The target was an HTH merR-type domain-containing protein.

Target sequence: MVAMTVTETMRVPARSAGRDPADPCATRAEVHPRPDGRDQYTISEVVALTGLTAHTLRWYERIGLMAHVDRSHTGQRQYSNRDLDWLKLVGKLRLTGMPVADMVRYAELVRQGDHTYAERRDLLEATRRDVLSRIAELRDTLAVLDHKINIYADAGRASERV

Starting minibinder sequence: MSKKKRRRKEKKMQEYVEAMVELLNPNANLENMSRELREHFARAFMEAFIEDDDDFFDEDDDFDEDEFFEVFFRLFEEFVRENR

Predicted starting complex, target first:
């Protein structure tokens, strides 16, 4: 595995959903390095906080996975606490195996407003089904491993009997 | 363009194809994505790369950005097909 994978470099801690479950960035008790209202992060600072590369962050903006990122008076990208929370969600969606095209569609739906809740739910439910299918496959594999382990444990005890 | 400079750009191109594949599809089937969408994402990836490396398309080079993208996209599509 190359060291640059997005999911392997994501360093943001998991957070429980807050009181507003419809908010796609619903974060309650999220801890950010800077308080809301004073949250301006350079791309280099976001790289350090998230483990994503600057190239990946620019790509995310270009394909619409992130909303247009604000610019400073010198033209440099300025990320917010909300952008950091969005990147956490993107990292989790990527871990589920959601295709990038579906994540981009999800982001677009979020930007369109509340009337898209049903389609957002449908995308997430489809991903949930895929995750459950993969879990079932891993559980089947685990059962095979457990069976083999028991066979070898039993054979070892039989050979030790005197 | 000198052979040394061309080989360095080709090495970078291969590295970026591999990075793009990892970003697009850790667990998904890229063949189900339309060719047009794959091409759009690949061009955006190249443009983000160019923004990061100002020297890549030196003003003095006769290198054609469209020709570079064509090679980049072809390598990407070959990599996707071979890793199905």
């Amino acid at each position: 595995m190359v060291a640059m994978t997005v999911t392997e470099t994501m360093r943001v801690p998991a957070r429980s959903a807050g009181r507003d479950p419809a908010d796609p960035c619903a974060t309650r008790a999220e801890v950010h390095p800077r308080p809301d209202g004073r949250d301006q992060y350079t791309i280099s600072e976001v790289v350090a906080l998230t483990g994503l590369t600057a190239h990946t962050l620019r790509w995310y903006e270009r394909i619409g996975l992130m909303a247009h990122v604000d610019r400073s008076h010198t033209g440099q990208r300025q990320y917010s606490n909300r952008d950091l929370d969005w990147l956490k969600l993107v990292g989790k969606l990527r871990l589920t195996g959601m295709p990038v095209a579906d994540m981009v569609r999800y982001a677009e739906l979020v930007r369109q407003g509340d009337h898209t809740y049903a389609e957002r739910r449908d995308l997430l439910e489809a991903t949930r089904r895929d995750v459950l299918s993969r879990i079932a496959e891993l559980r089947d594999t685990l059962a095979v491993l457990d069976h083999k382990i028991n066979i070898y444990a039993d054979a070892g005890r039989a050979s030790e009997r005197v | 363009m000198s052979k040394k400079k061309r080989r360095r750009k080709e090495k970078k191109m291969q590295e970026y194809v591999e990075a793009m594949v990892e970003l697009l599809n850790p667990n998904a089937n890229l063949e189900n994505m339309s060719r047009e969408l794959r091409e759009h994402f690949a061009r955006a990836f190249m443009e983000a790369f160019i923004e990061d490396d100002d020297d890549f398309f030196d003003e003095d080079d006769d290198f054609d950005e469209d020709e570079f993208f064509e090679v980049f996209f072809r390598l990407f599509e070959e990599f996707v097909r071979e890793n199905r």

All structures described here, and all gains, losses and neutral effects on binding, were computational estimates rather than measurements.

## Variant 1: F41Y

F41Y, in binder helix 2, was predicted to bind more tightly than the starting design and became the current lead. Like phenylalanine, tyrosine lay against target Trp59, Ile63 and Ala101, with a backbone hydrogen bond to Trp59. Its contact with target Val100 lapsed, but binder Leu24 gained a backbone-to-backbone hydrogen bond with that residue, suggesting a small, favorable shift in fit.

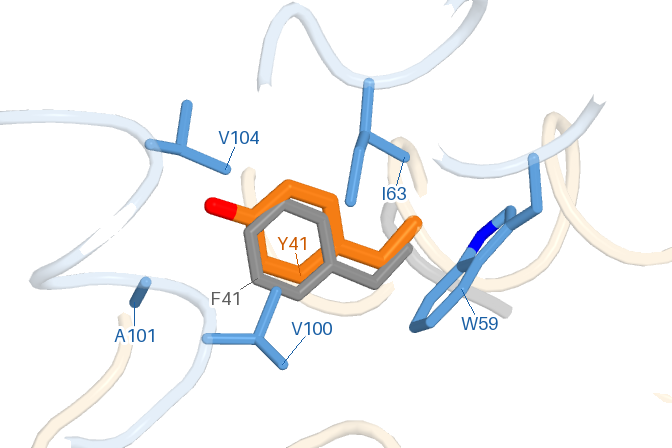
F41Y, with the old side chain in gray, the new one in orange, and target Trp59, Ile63, Val100, Ala101 and Val104 in blue. Only one of the repeated predictions is pictured each time, with dashes for its possible hydrogen bonds; the text goes by what most predictions agree on, which may be fewer bonds.

## Variant 2: E51Q

Predicted affinity fell sharply with E51Q in helix 2. Binder Glu51 had contacted target Arg58 and formed salt bridges with Arg62 and Arg77, whereas the variant could not be placed reliably on the target. Glutamine is similar in size but neutral, which pointed to the negative charge as the important feature.

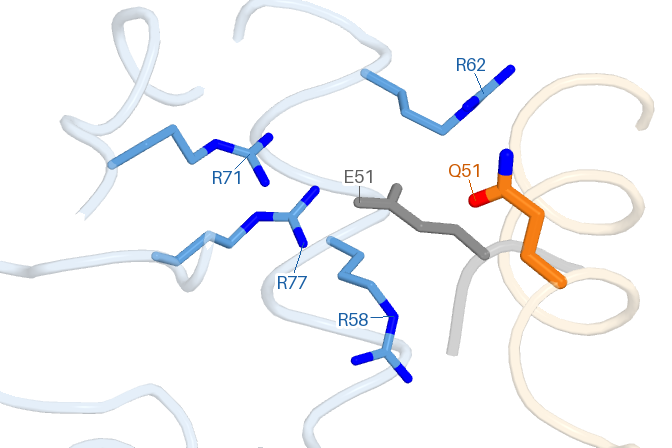
E51Q with target Arg58, Arg62, Arg71 and Arg77.

## Variant 3: F49G

The helix 2 mutation F49G ranked far worse than the current lead. Binder Phe49 had rested against target His55, and with glycine no dependable complex emerged. Removing the side chain probably cost this contact and may also have loosened the helix.

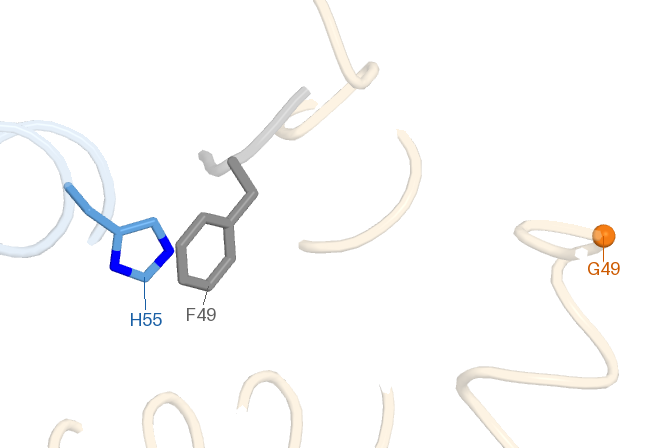
F49G overlaid on the earlier design's pose, beside target His55.

## Variant 4: L37I

L37I, also in helix 2, was expected to reduce affinity. Binder Leu37 had only grazed target Ala101, and isoleucine made no consistent target contact. So small a difference explained little, although isoleucine, which branches close to the backbone, may have suited the helix less well.

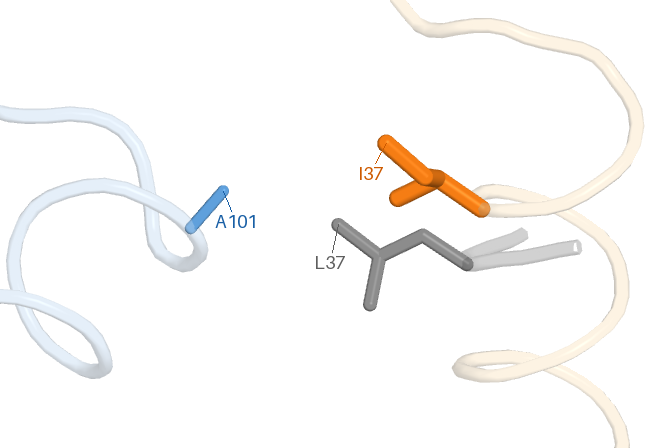
L37I with target Ala101.

## Variant 5: A48Q

With A48Q in helix 2, the binder was predicted to bind more weakly. Glutamine kept alanine's contacts with target His55, Arg58 and Trp59, but exchanged a backbone hydrogen bond to Arg58 for a hydrogen bond to Arg62. Binder Tyr41 and Phe49 gained contacts, while binder Leu24, Asn25 and Glu47 lost interactions with target Val100, Pro99 and Arg62, respectively. The longer side chain apparently shifted the interface at a net cost.

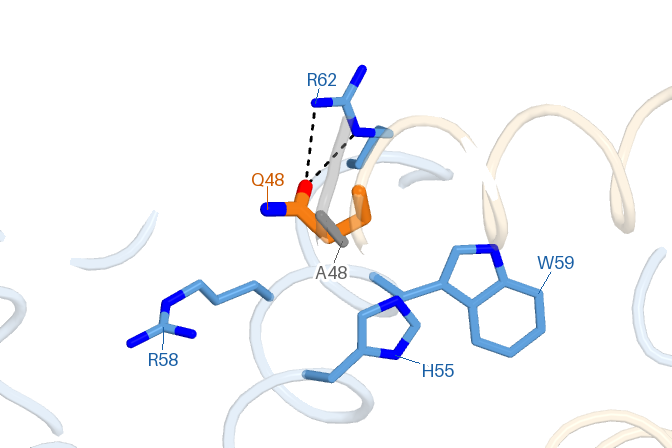
A48Q with target His55, Arg58, Trp59 and Arg62.

## Variant 6: A44D

Predicted binding was greatly reduced by A44D in helix 2. Binder Ala44 had sat against target Arg62, yet placing an acid near this arginine left the binding mode uncertain. The site may have been too tight or too shielded from water for a charged group.

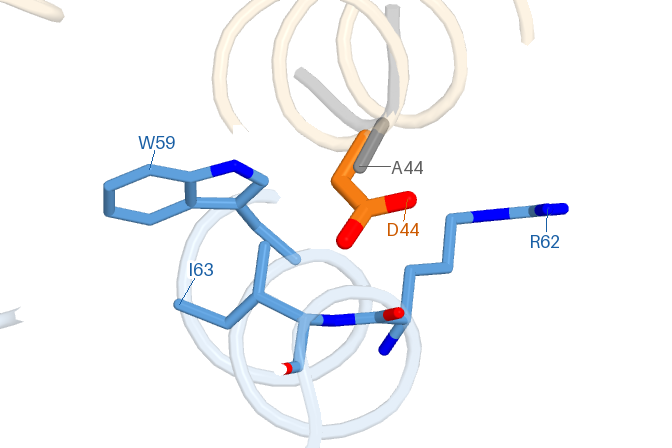
A44D overlaid on the earlier design's pose, with target Trp59, Arg62 and Ile63.

## Variant 7: A48R

A48R ranked far below the current lead. Binder Ala48 had nestled among target His55, Arg58 and Trp59, and arginine gave no credible bound arrangement. As with glutamine, crowding was a likely cause, perhaps compounded by repulsion from the target's arginines.

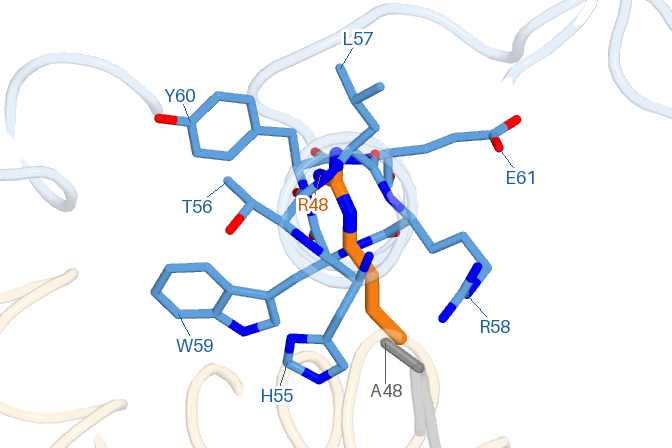
A48R overlaid on the earlier design's pose, with target residues His55 through Glu61.

## Variant 8: D52Y

The helix 2 variant D52Y was predicted to bind much more weakly. Binder Asp52 had formed a salt bridge with target Arg58, whereas the tyrosine variant had no well-defined position on the target. The bulky ring may have been hard to accommodate, though this mutation alone could not separate size from charge.

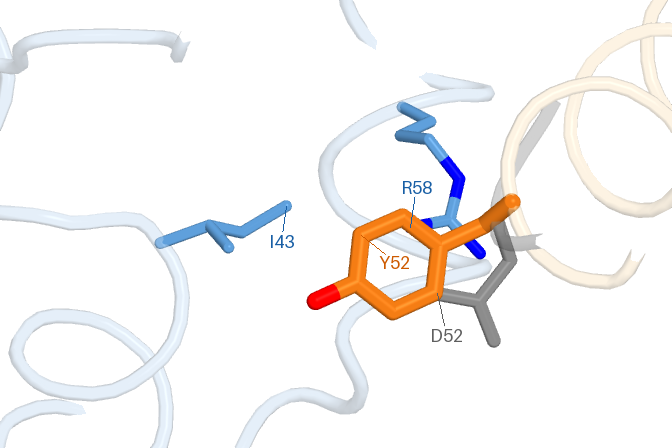
D52Y with target Ile43 and Arg58.

## Variant 9: F49K

Predicted affinity rose with F49K, which joined F41Y in the current lead. Lysine preserved the packing against target His55 and added a backbone hydrogen bond to it, although binder Leu24 lost its bond to target Val100. Together with F49G, this suggested that the position needed a helix-compatible side chain able to reach the histidine, but not necessarily a ring.

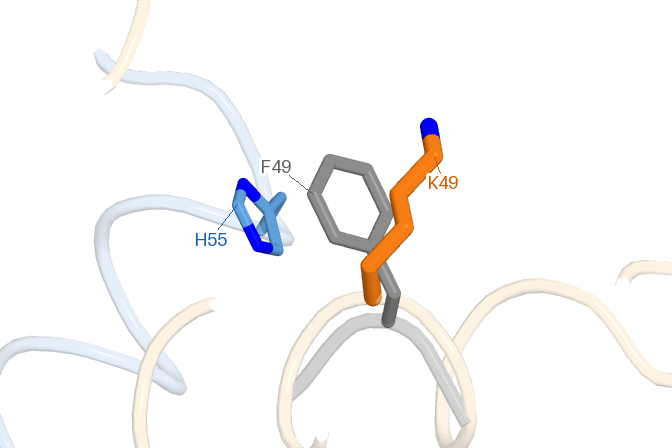
F49K beside target His55.

## Variant 10: D52G

D52G was expected to enhance affinity and was carried forward. The salt bridge from binder Asp52 to target Arg58 disappeared, leaving only a glancing contact, so the contacts did not explain the gain. The charge appeared dispensable here, making bulk the likelier problem with tyrosine.

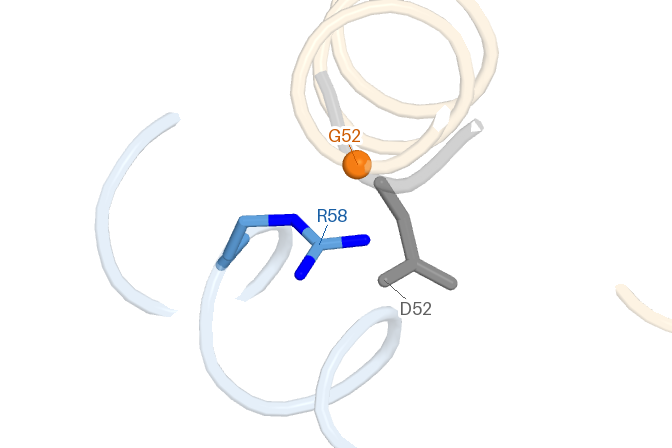
D52G beside target Arg58.

## Variant 11: M20L

In helix 1, M20L improved predicted binding and entered the current lead. Binder Met20 had made no lasting target contact, whereas leucine lightly touched target Trp59. Binder Phe45 meanwhile stopped packing against that tryptophan. Leucine may have settled the hydrophobic cluster around the ring, but the evidence from contacts was thin.

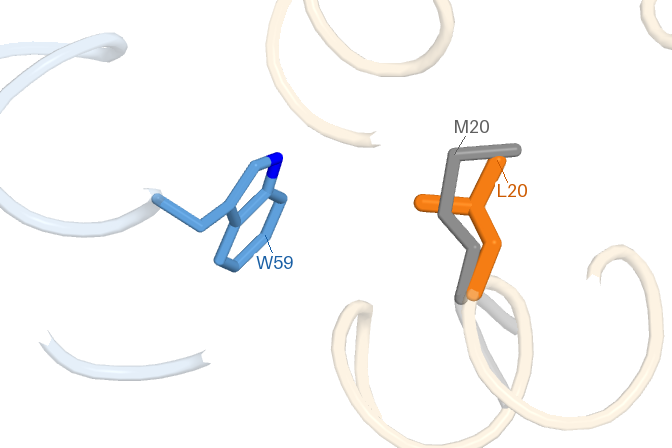
M20L with target Trp59.

## Variant 12: A44F

A44F caused a steep fall in predicted affinity. In the current lead, binder Ala44 lay just within reach of target Trp59, Arg62 and Ile63; with phenylalanine, no convincing complex was obtained. Since both an acid and a hydrophobic ring fared poorly here, limited space was the simplest interpretation.

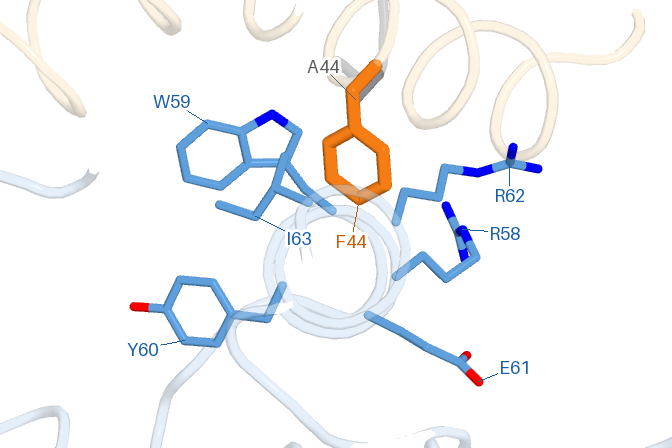
A44F overlaid on the earlier design's pose, with target residues Arg58 through Ile63.

## Variant 13: Y41V

Y41V was predicted to bind far more weakly. Valine retained the backbone hydrogen bond to target Trp59 and the contact with Ile63, but lost tyrosine's packing against Trp59, Val100 and Ala101. New contacts from binder Leu37 and Ala44 did not compensate. Valine was probably too short to span this hydrophobic patch as the aromatic rings had.

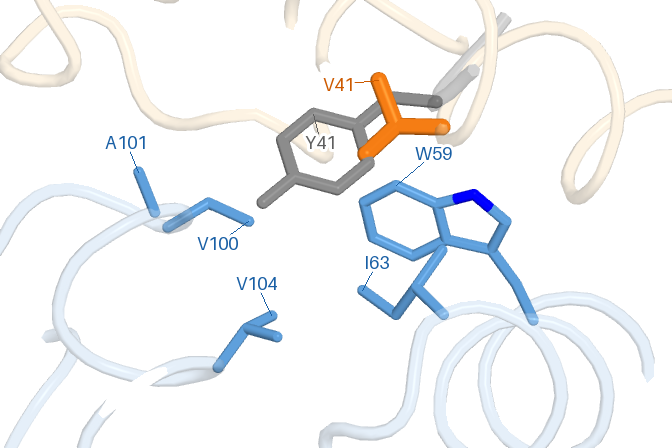
Y41V with target Trp59, Ile63, Val100, Ala101 and Val104.

## Variant 14: F45E

F45E, in helix 2, ranked much worse than the current lead. Binder Phe45 had leaned on target His55 and made a backbone hydrogen bond to it, while the glutamate variant could not be positioned with confidence. Replacing the ring with a charge may have disrupted hydrophobic packing at the interface or within the binder.

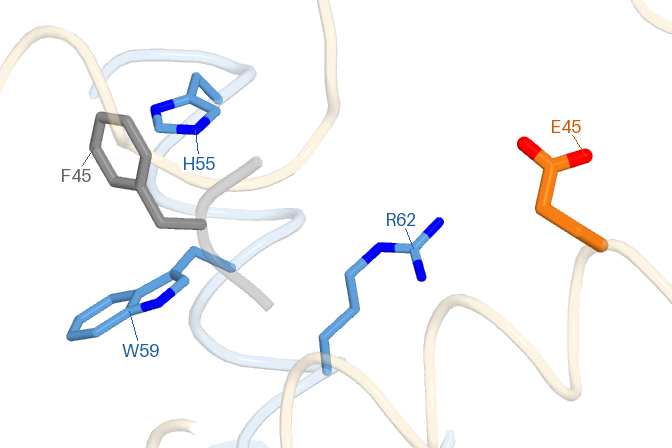
F45E overlaid on the earlier design's pose, with target His55, Trp59 and Arg62.

## Variant 15: E51W

A large reduction in predicted binding followed E51W. Binder Glu51's contact with target Arg58 and its salt bridges to Arg62 and Arg77 were lost, and tryptophan merely brushed Arg62. In agreement with E51Q, this arginine cluster appeared to favor an acidic partner.

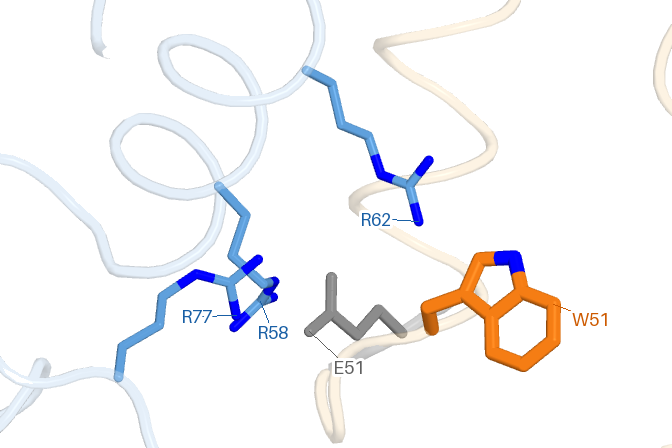
E51W with target Arg58, Arg62 and Arg77.

## Variant 16: E22Y

Predicted binding was essentially unchanged by E22Y in helix 1, and the mutation was not kept. Glutamate and tyrosine both made a backbone hydrogen bond to target Arg94. An interaction through the main chain would plausibly be indifferent to this exchange of side chains.

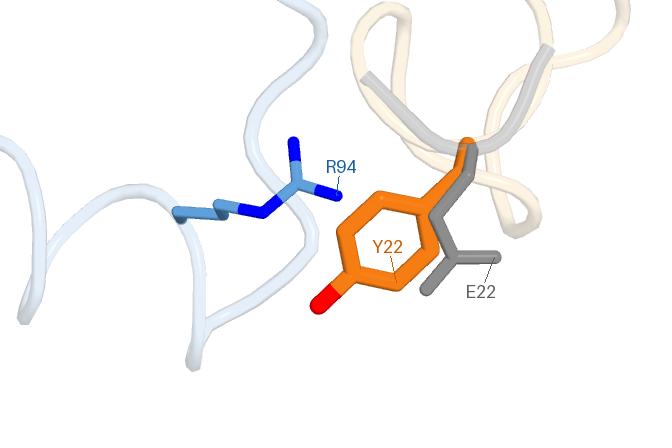
E22Y beside target Arg94.

## Variant 17: N25G

N25G, in the loop after helix 1, ranked better and was adopted. Binder Asn25 had made marginal contacts with target Arg94, Gly97 and Met98, and glycine made none that persisted. However, binder Asn27 gained a hydrogen bond to the backbone of target Gly97, while binder Tyr41 lost contact with target Val100. Glycine's flexibility may have let the loop lie more favorably.

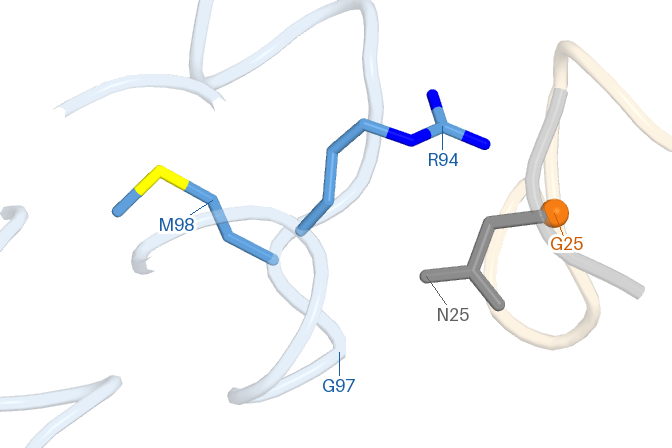
N25G with target Arg94, Gly97 and Met98.

## Final design and target preferences

The best design combined M20L, N25G, F41Y, F49K and D52G. It ranked far better than the starting design, and its interface was predicted with confidence.

Final sequence: MSKKKRRRKEKKMQEYVEALVELLGPNANLENMSRELREHYARAFMEAKIEGDDDFFDEDDDFDEDEFFEVFFRLFEEFVRENR

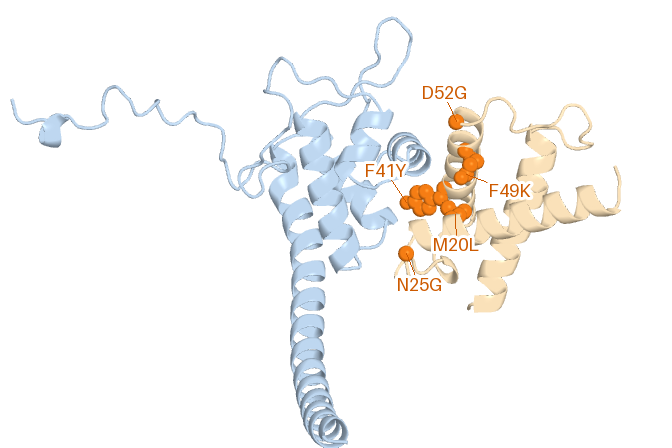
The final complex, with the target in pale blue, the binder in pale orange and side chains that differ from the start as orange spheres.

The predictions favored hydrophobic coverage of target Trp59 and its neighbors. Binder Leu20, Leu23 and Leu24 gathered against the tryptophan, while an aromatic residue at position 41, preferably tyrosine, extended to target Ile63 and Ala101. At target His55, the preferred binder residues were phenylalanine at 45 and lysine at 49. The target's arginines were best met by binder Glu51, bridging Arg62 and Arg77; binder Glu47 also paired with target Arg62 but was never varied.

Small residues ranked best at several other binder positions: alanine at 44 and 48, and glycine at 25 and 52. The predictions argued against enlarging positions 44 and 48, placing a bulky ring at 52, removing the charge at 51, or stripping the side chain from 49. They also disfavored isoleucine at 37, valine at 41 and glutamate at 45.